Researcher: The target is an AraC family transcriptional regulator from Klebsiella variicola, possibly a single domain.

Target sequence: MQHHVPLSDSIISNSQTLVNSAIQYIYQNIKNNISVYDISEYLQVSRQYVHRIFKKQTGMTVNTFISHKKNRICDDGYHPRY

Starting antibody Fv, numbered sequentially along each chain: VH: EVQLVESGGGLIQPGGSLRLSCAASGFTISSYFMSWVRQAPGKGLEWVSVIRRRGRIYYADSVKGRFTISRDNSKNTLYLQMSSLRAEDTAVYYCARIDFIAFAYWGQGTMVTVSS VL: DIQMTQSPFTLSASVGDRVTITCRASQSIYTLVNWYQQKPGKAPKLLIYANNNLLSGVPSRFSGSESGTDFTLTISSLQPEDFATYYCQQHSSNSITFGQGTKVEIK

Predicted starting complex, target first:
């Protein structure tokens, strides 16, 4: 008999942890094109679920959050690519 | 019961090639992120590569261009094709399943020794 | 890539001691850290995921915490089966990084 660490099924039910990981993904990839699909693939959950928990916790959609963070980079003196 | 069993390790000369296999049971490998992690004798853990559920692949910089991760879903088996092997590739190679962001299940490892 | 700097490298302790192991991340924004235990000749075992979530079946003497870029694993009262090497790990979008490891040895 092998003694394994229990499955991470309980991890998926923790929406706060998932949203925090989604935000980490966005910051790490802010200079690239980022889609909800890429985030949902990374987190191993459905896009519909990502949309729901992200808006519930942050008050904005994933796409709005990404756009907001890209604008802050420009406001801090970062020049967008033309 | 989830099990991962690595095989294919052995002694190889520098510049050589070797293919590792990881037979999975108790789950479908295409439904999870699958990864290789290695550990040189007396050293820490080093991530090698991951293949995501939909087939996107990432490598550690130390192995890019020399190692290829792949899977055969019909055999429920993960592979690591290693080429241009160097002494610093000497390690126990673990197969692991990633649940969320963590290595939830590990095999027992297979030893690869690269020596003249 | 996020670098994980783990300390101490080696720790000598007695049964019953409180043990604290620290990992520092090179970037702090929303970093999530997992903790593993490895005994000689065995594969690593996941103990804690996402900073402070204890897996079912892991003894409650293990806990994780985070403050800024510092992530800690604490064993509140060391037991004989806890002498092992411990690793922290983070998972970013395209890379995965382990700390160097902390070997907990019997004094």
């Amino acid at each position: 008999m092998q003694h394994h660490v229990p499955l991470s099924d309980s991890i998926i039910s923790n929406s706060q942890t998932l949203v925090n990981s989604a935000i980490q993904y966005i910051y790490q990839n802010i200079k690239n094109n980022i889609s909800v699909y890429d985030i949902s693939e990374y987190l191993q959950v459905s896009r519909q679920y990502v949309h729901r928990i992200f808006k519930k916790q942050t008050g904005m959609t994933v796409n709005t959050f990404i756009s907001h963070k890209k604008n802050r980079i420009c406001d801090d003196g970062y020049h967008p690519r033309y | 019961e989830v099990q991962l069993v690595e095989s294919g390790g052995g002694l190889i000369q520098p510049g050589g090639s070797l293919r590792l296999s990881c037979a999975a049971s108790g789950f479908t490998i295409s439904s999870y992120f699958m990864s290789w992690v290695r550990q040189a004798p007396g050293k820490g853990l080093e991530w090698v590569s991951v293949i995501r559920r939909r087939g996107r692949i990432y490598y550690a910089d130390s192995v890019k261009g020399r190692f290829t991760i792949s899977r055969d879903n019909s055999k429920n088996t993960l592979y690591l094709q290693m080429s241009s092997l160097r002494a610093e590739d000497t390690a126990v190679y673990y197969c692991a399943r990633i649940d969320f962001i963590a290595f939830a299940y590990w095999g027992q490892g297979t030893m690869v020794t690269v020596s003249s | 890539d996020i670098q994980m700097t783990q300390s101490p490298f080696t720790l000598s302790a007695s049964v019953g001691d409180r043990v604290t192991i620290t990992c520092r991340a090179s970037q702090s924004i929303y970093t999530l850290v997992n903790w593993y235990q490895q005994k000689p000749g065995k594969a690593p075992k996941l103990l804690i995921y996402a900073n402070n979530n204890l897996l079912s079946g892991v003894p409650s003497r293990f806990s994780g915490s985070e403050s800024g870029t510092d992530f800690t694993l604490t064993i509140s009262s060391l037991q004989p089966e806890d002498f092992a090497t411990y690793y922290c790990q983070q998972h970013s979008s395209n890379s995965i990084t382990f700390g160097q490891g902390t070997k907990v040895e019997i004094k």

All structures and binding effects here are predictions from computer-built interfaces, not measurements.

What does VH Arg56→Tyr + VH Tyr105→Pro do?

Modeller: VH Arg56 forms salt bridges with target Asp38 and Glu41, while VH Tyr105 has no stable contact. The mutant is predicted to be deleterious. The new tyrosine only grazes target Tyr37. Losing a positive charge beside two carboxylates probably hurts, though the proline may contribute.

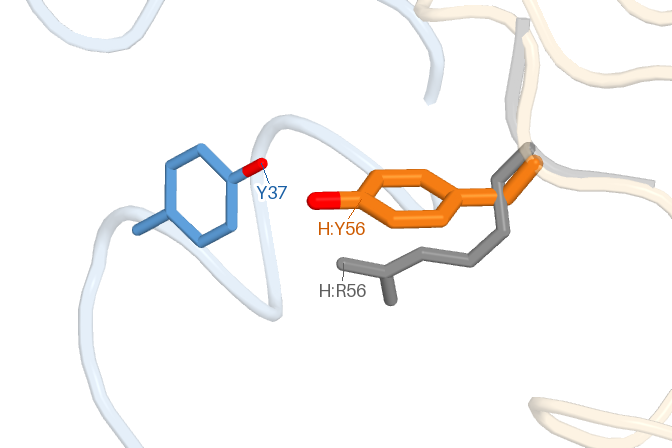
VH Arg56→Tyr near target Tyr37, with the old binder overlaid on the new pose (old side chain gray, new orange, target residues blue). Throughout, dashed lines are the polar contacts of just the one model drawn; the description keeps to bonds found in a majority of the models.

Researcher: And VL Ile29→Phe?

Modeller: This CDR-L1 isoleucine makes no lasting contact. The replacement is predicted to be neutral, although the ring reaches target Tyr27. The starting design remains the running best.

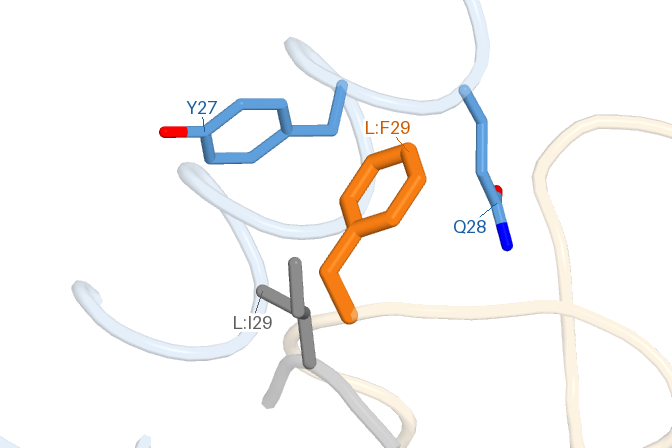
VL Ile29→Phe with target Tyr27 and Gln28.

Researcher: What about VH Asp99→Tyr?

Modeller: The aspartate, in CDR-H3, just brushes target Gln44. Tyrosine is expected to reduce affinity. It lies against target Asp9 and Ile12, but VH Arg52 and Arg56 both lose their salt bridges to target Glu41, which may outweigh the added packing.

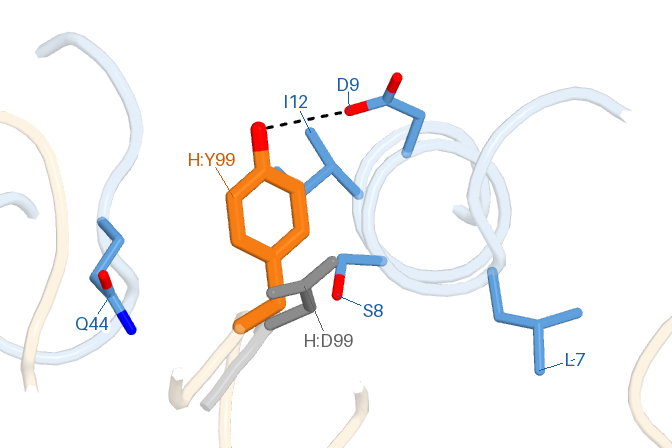
VH Asp99→Tyr with target Asp9, Ile12 and Gln44.

Researcher: How does VH Phe33→Leu fare?

Modeller: This CDR-H1 ring rests on target Tyr42 and Gln44. Leucine comes out far behind in the prediction. The complex has no reliable modelled arrangement, so contacts cannot explain the drop.

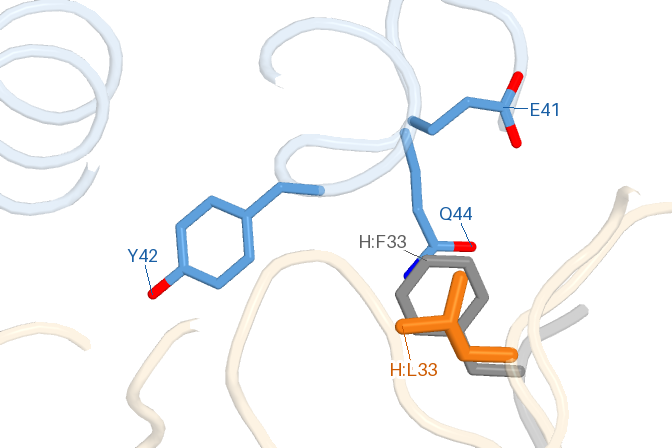
VH Phe33→Leu with target Glu41, Tyr42 and Gln44.

Researcher: Take VL Tyr30→Ile + VL Leu32→Asn.

Modeller: VL Tyr30 covers target Ile23, Gln24 and Tyr27, and VL Leu32 sits against target Ser21. The pair is predicted to be beneficial and becomes the running best. The isoleucine hardly reaches target Gln28, while the asparagine hydrogen-bonds to target Ser21. An amide plausibly suits that hydroxyl better than a hydrocarbon does, but neither replacement is tested alone.

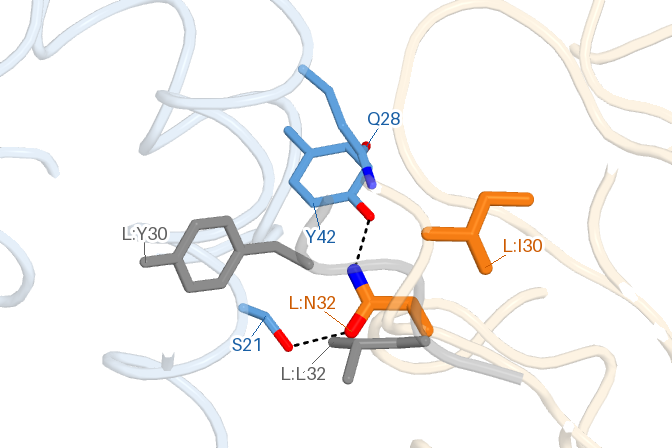
VL Tyr30→Ile + VL Leu32→Asn with target Ser21, Gln28 and Tyr42, the old binder overlaid on the new pose.

Researcher: What happens with VL Tyr49→Leu + VL Ser92→Gln?

Modeller: VL Tyr49, a framework residue, contacts target Ile11 and Ile12 and hydrogen-bonds to the Ile11 backbone. VL Ser92 skims target Gln28 and Tyr42. The prediction puts this mutant behind. Leucine meets target Leu7 and Ile11 without the hydrogen bond, and glutamine leans on target Gln28. The binder also shifts, obscuring which replacement is responsible.

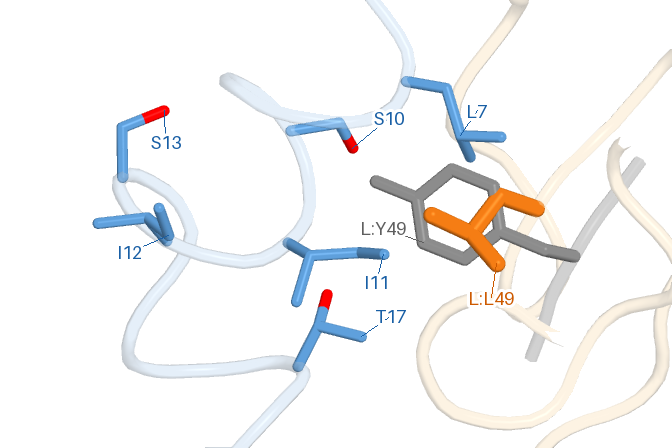
VL Tyr49→Leu with target Leu7, Ile11 and Ile12.

Researcher: And VH Phe33→Ala + VH Arg52→Tyr + VH Ile98→Leu + VL Ile29→Leu?

Modeller: VH Phe33 now touches target Glu41, Tyr42 and Gln44. It and VH Ile98 bond to target Gln44 through their backbones. VH Arg52 pairs with target Glu41, and VL Ile29 grazes target Gln28 and Tyr78. The predicted effect is neutral, so the running best stands. Both backbone bonds survive, the tyrosine rests on target Glu41, and the VL leucine on target Gln28. A regained salt bridge from VH Arg56 to target Asp38 may help offset the lost ring and charge.

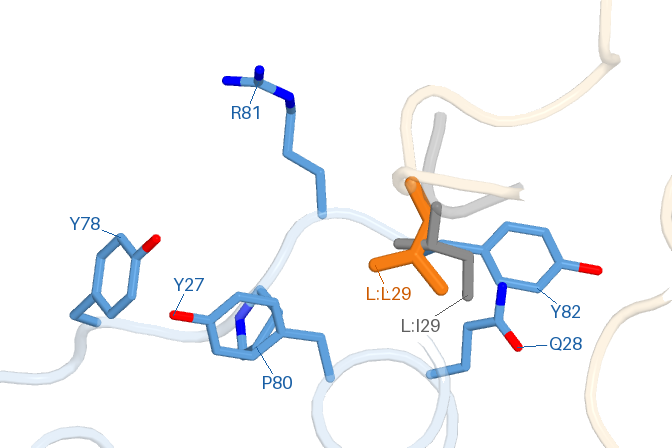
VL Ile29→Leu with target Tyr27, Gln28 and Tyr78.

Researcher: What of VH Phe33→Trp + VH Arg56→Gln + VH Phe100→Tyr + VH Ala102→Ile?

Modeller: VH Phe33 sits as before, VH Arg56 pairs with target Glu41, and VH Ala102 has no regular partner. VH Phe100 nestles among target Ile12, Thr17, Leu18, Ser21 and Leu43. Affinity is expected to fall. The tyrosine adds hydrogen bonds to target Ser21 and the Thr17 backbone, and the isoleucine reaches target Leu7 and Ile11. However, tryptophan loses the backbone bond to target Gln44, and glutamine finds no stable partner. Those losses may dominate.

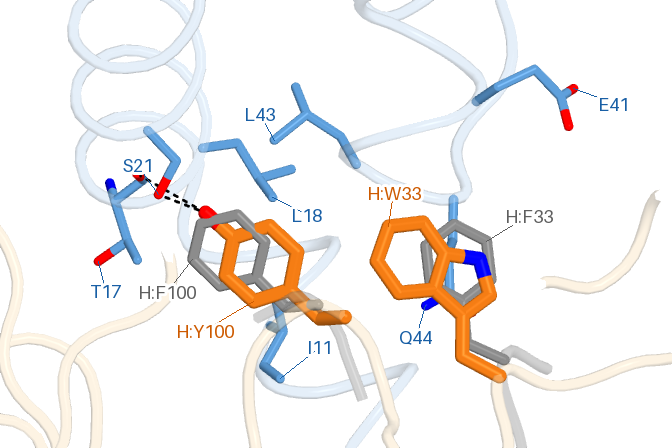
VH Phe100→Tyr + VH Phe33→Trp with target Thr17, Ser21, Glu41 and Gln44.

Researcher: What about VH Phe33→Lys alone?

Modeller: It replaces the ring lying over target Glu41, Tyr42 and Gln44, and is predicted to be deleterious. Lysine hydrogen-bonds to the target Tyr42 backbone and keeps hold of Gln44. But VH Arg52 loses its salt bridge and VH Phe100 its backbone bond to target Gln44. Perhaps the added charge unsettles this arginine-rich neighbourhood.

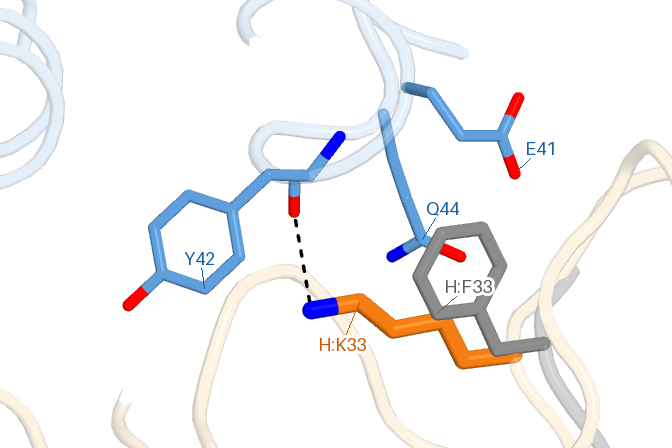
VH Phe33→Lys with target Glu41, Tyr42 and Gln44.

Researcher: And VL Ile29→Phe on the current running best?

Modeller: Here the isoleucine has only glancing contact with target Gln28 and Tyr78. Phenylalanine comes out ahead in the prediction and is carried forward. It packs against target Tyr27 and Gln28, and VL Thr31 gains a backbone bond to target Gln24. The ring may be more useful now that VL Tyr30 no longer occupies that helix face.

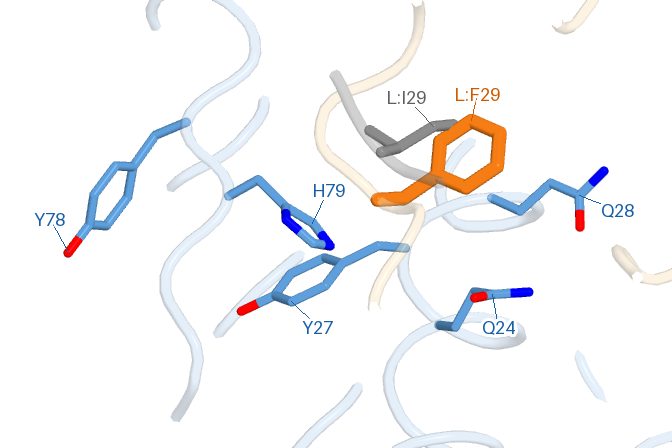
VL Ile29→Phe with target Gln24, Tyr27 and Gln28.

Researcher: Consider VH Phe33→Lys + VH Arg52→Tyr + VH Phe100→Tyr + VL Tyr49→Leu.

Modeller: VH Phe33 contacts target Tyr42 and Gln44, and VH Arg52 pairs with target Glu41. VH Phe100 lies against target Ser13, Thr17, Leu18 and Ser21, and VL Tyr49 against target Ile11. This mutant is expected to enhance affinity and becomes the running best.

The lysine bonds to the target Tyr42 backbone, VH Tyr52 covers target Glu41 and Tyr42, and VH Arg53 takes over the salt bridge. VH Tyr100 hydrogen-bonds to target Ser21 and the Thr17 backbone, while the leucine meets target Ile12. Removing VH Arg52 may make the lysine's charge easier to accommodate, though no single replacement can be credited.

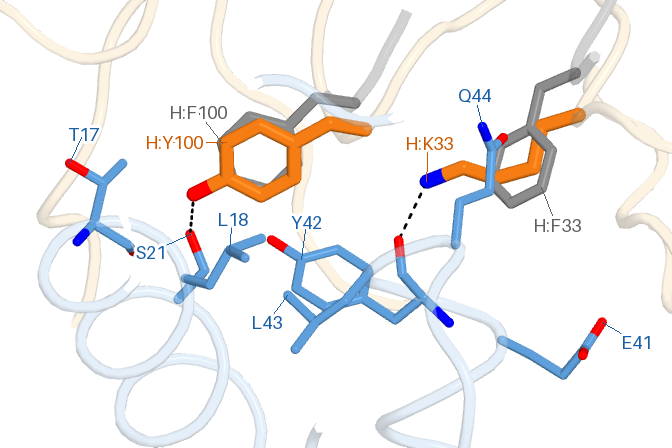
VH Phe100→Tyr + VH Phe33→Lys with target Thr17, Ser21, Tyr42 and Gln44.

Researcher: What does VH Arg53→Ala do?

Modeller: Besides pairing with target Glu41, this arginine touches target Gln44 and bonds to the backbones of target Ser40 and Val45. The prediction is essentially unchanged, and arginine stays. Alanine makes no stable contact, but VH Arg56 picks up target Glu41, suggesting that the CDR-H2 arginines can cover for one another.

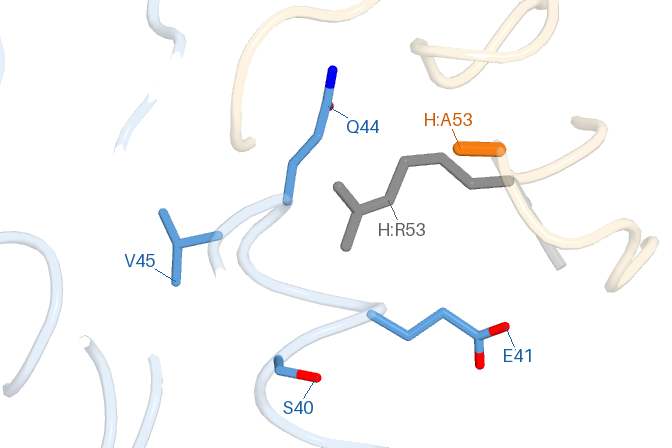
VH Arg53→Ala with target Ser40, Glu41, Gln44 and Val45.

Researcher: And VL Ser28→Ala + VL Ser93→Leu?

Modeller: VL Ser28 scarcely meets target Arg81. VL Ser93, in CDR-L3, rests on target Tyr25 and hydrogen-bonds to target Gln28 and Asn29. The pair comes out behind in the prediction. Alanine remains peripheral. Leucine keeps the packing and a backbone bond but cannot reproduce the hydroxyl's bonds to the two amides, the likelier cost.

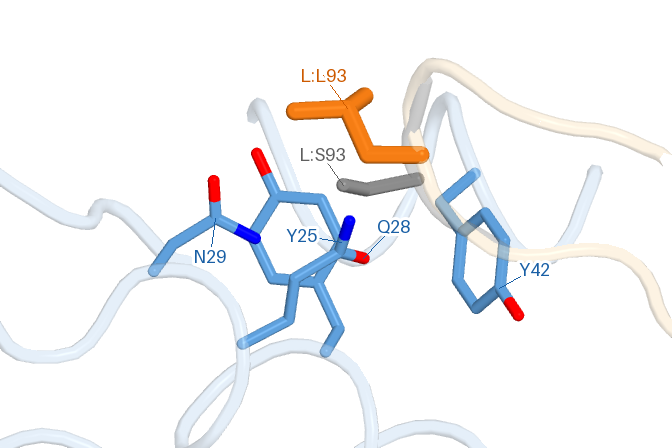
VL Ser93→Leu with target Tyr25, Gln28 and Asn29.

Researcher: How about VH Tyr32→Trp + VH Tyr52→Asn + VH Tyr105→Phe + VL Phe29→Tyr?

Modeller: VH Tyr32 brushes target Gln44, VH Tyr52 covers target Glu41 and Tyr42, VH Tyr105 lacks a stable contact, and VL Phe29 touches target Gln28. The mutant is predicted to be strongly deleterious. The new rings all find partners: tryptophan at target Leu7, Asp9 and Ser10, phenylalanine at Ile11, and tyrosine at Tyr27 and Gln28. Yet asparagine touches only target Gln44, and VH Arg53 loses target Ser40 and Glu41. Disruption around that glutamate is a plausible cause.

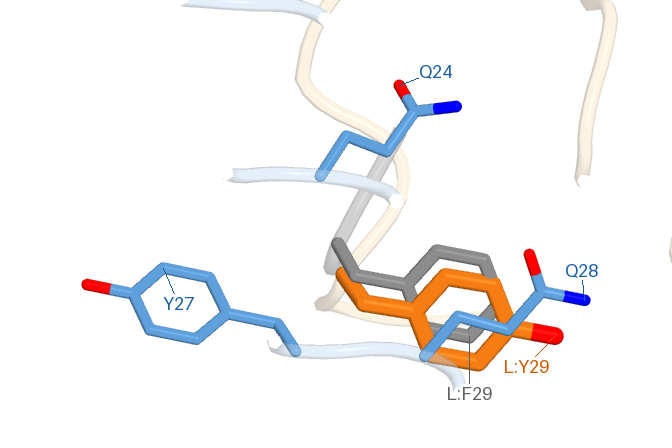
VL Phe29→Tyr with target Gln24, Tyr27 and Gln28.

Researcher: And VL Ser28→Thr?

Modeller: The serine only grazes target Arg81. Threonine is predicted to be neutral and is not kept. It has no lasting contact, as expected at the interface's edge.

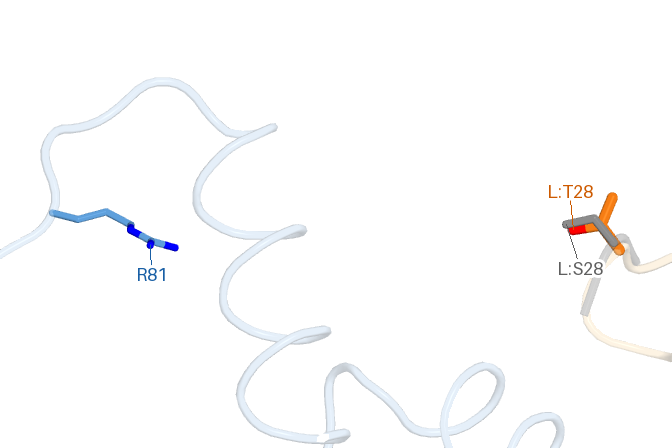
VL Ser28→Thr near target Arg81.

Researcher: Which design is best overall?

Modeller: The one carrying VH Phe33→Lys + VH Arg52→Tyr + VH Phe100→Tyr + VL Ile29→Phe + VL Tyr30→Ile + VL Leu32→Asn + VL Tyr49→Leu. It comes out far ahead of the start in the prediction, with a confidently modelled interface.

Its sequence: VH: EVQLVESGGGLIQPGGSLRLSCAASGFTISSYKMSWVRQAPGKGLEWVSVIYRRGRIYYADSVKGRFTISRDNSKNTLYLQMSSLRAEDTAVYYCARIDYIAFAYWGQGTMVTVSS VL: DIQMTQSPFTLSASVGDRVTITCRASQSFITNVNWYQQKPGKAPKLLILANNNLLSGVPSRFSGSESGTDFTLTISSLQPEDFATYYCQQHSSNSITFGQGTKVEIK

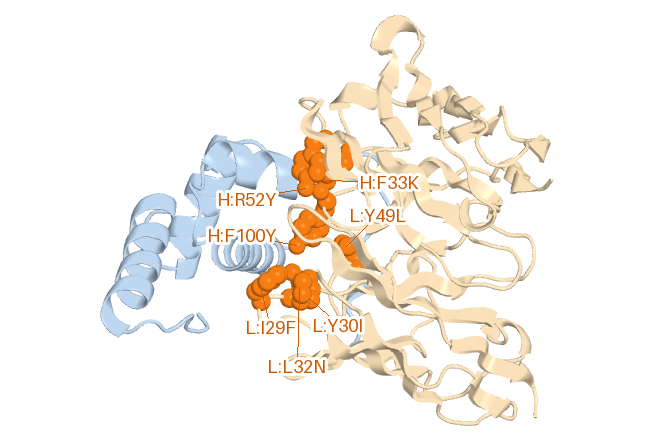
The whole final complex, target pale blue and binder pale orange, with side chains that differ from the start as orange spheres.

Researcher: What does this target want from a binder?

Modeller: The predictions favor CDR-H2 arginines facing target Asp38 and Glu41, with some freedom over which supplies the charge. They favor tyrosine at VH 52 together with lysine at VH 33 around target Tyr42, and backbone bonds to target Gln44.

On the helix bearing target Thr17, Leu18 and Ser21, they favor an aromatic at VH 100, with its hydroxyl and VL Asn32 supplying hydrogen bonds. Target Gln28 and Asn29 suit a small polar residue at VL 93, with phenylalanine at VL 29 nearby once VL Tyr30 is gone.

They disfavor leucine or lysine introduced alone at VH 33, combinations that remove VH Arg56 or VL Ser93, and extra bulk toward the target's N-terminal loop at the expense of Glu41 contacts.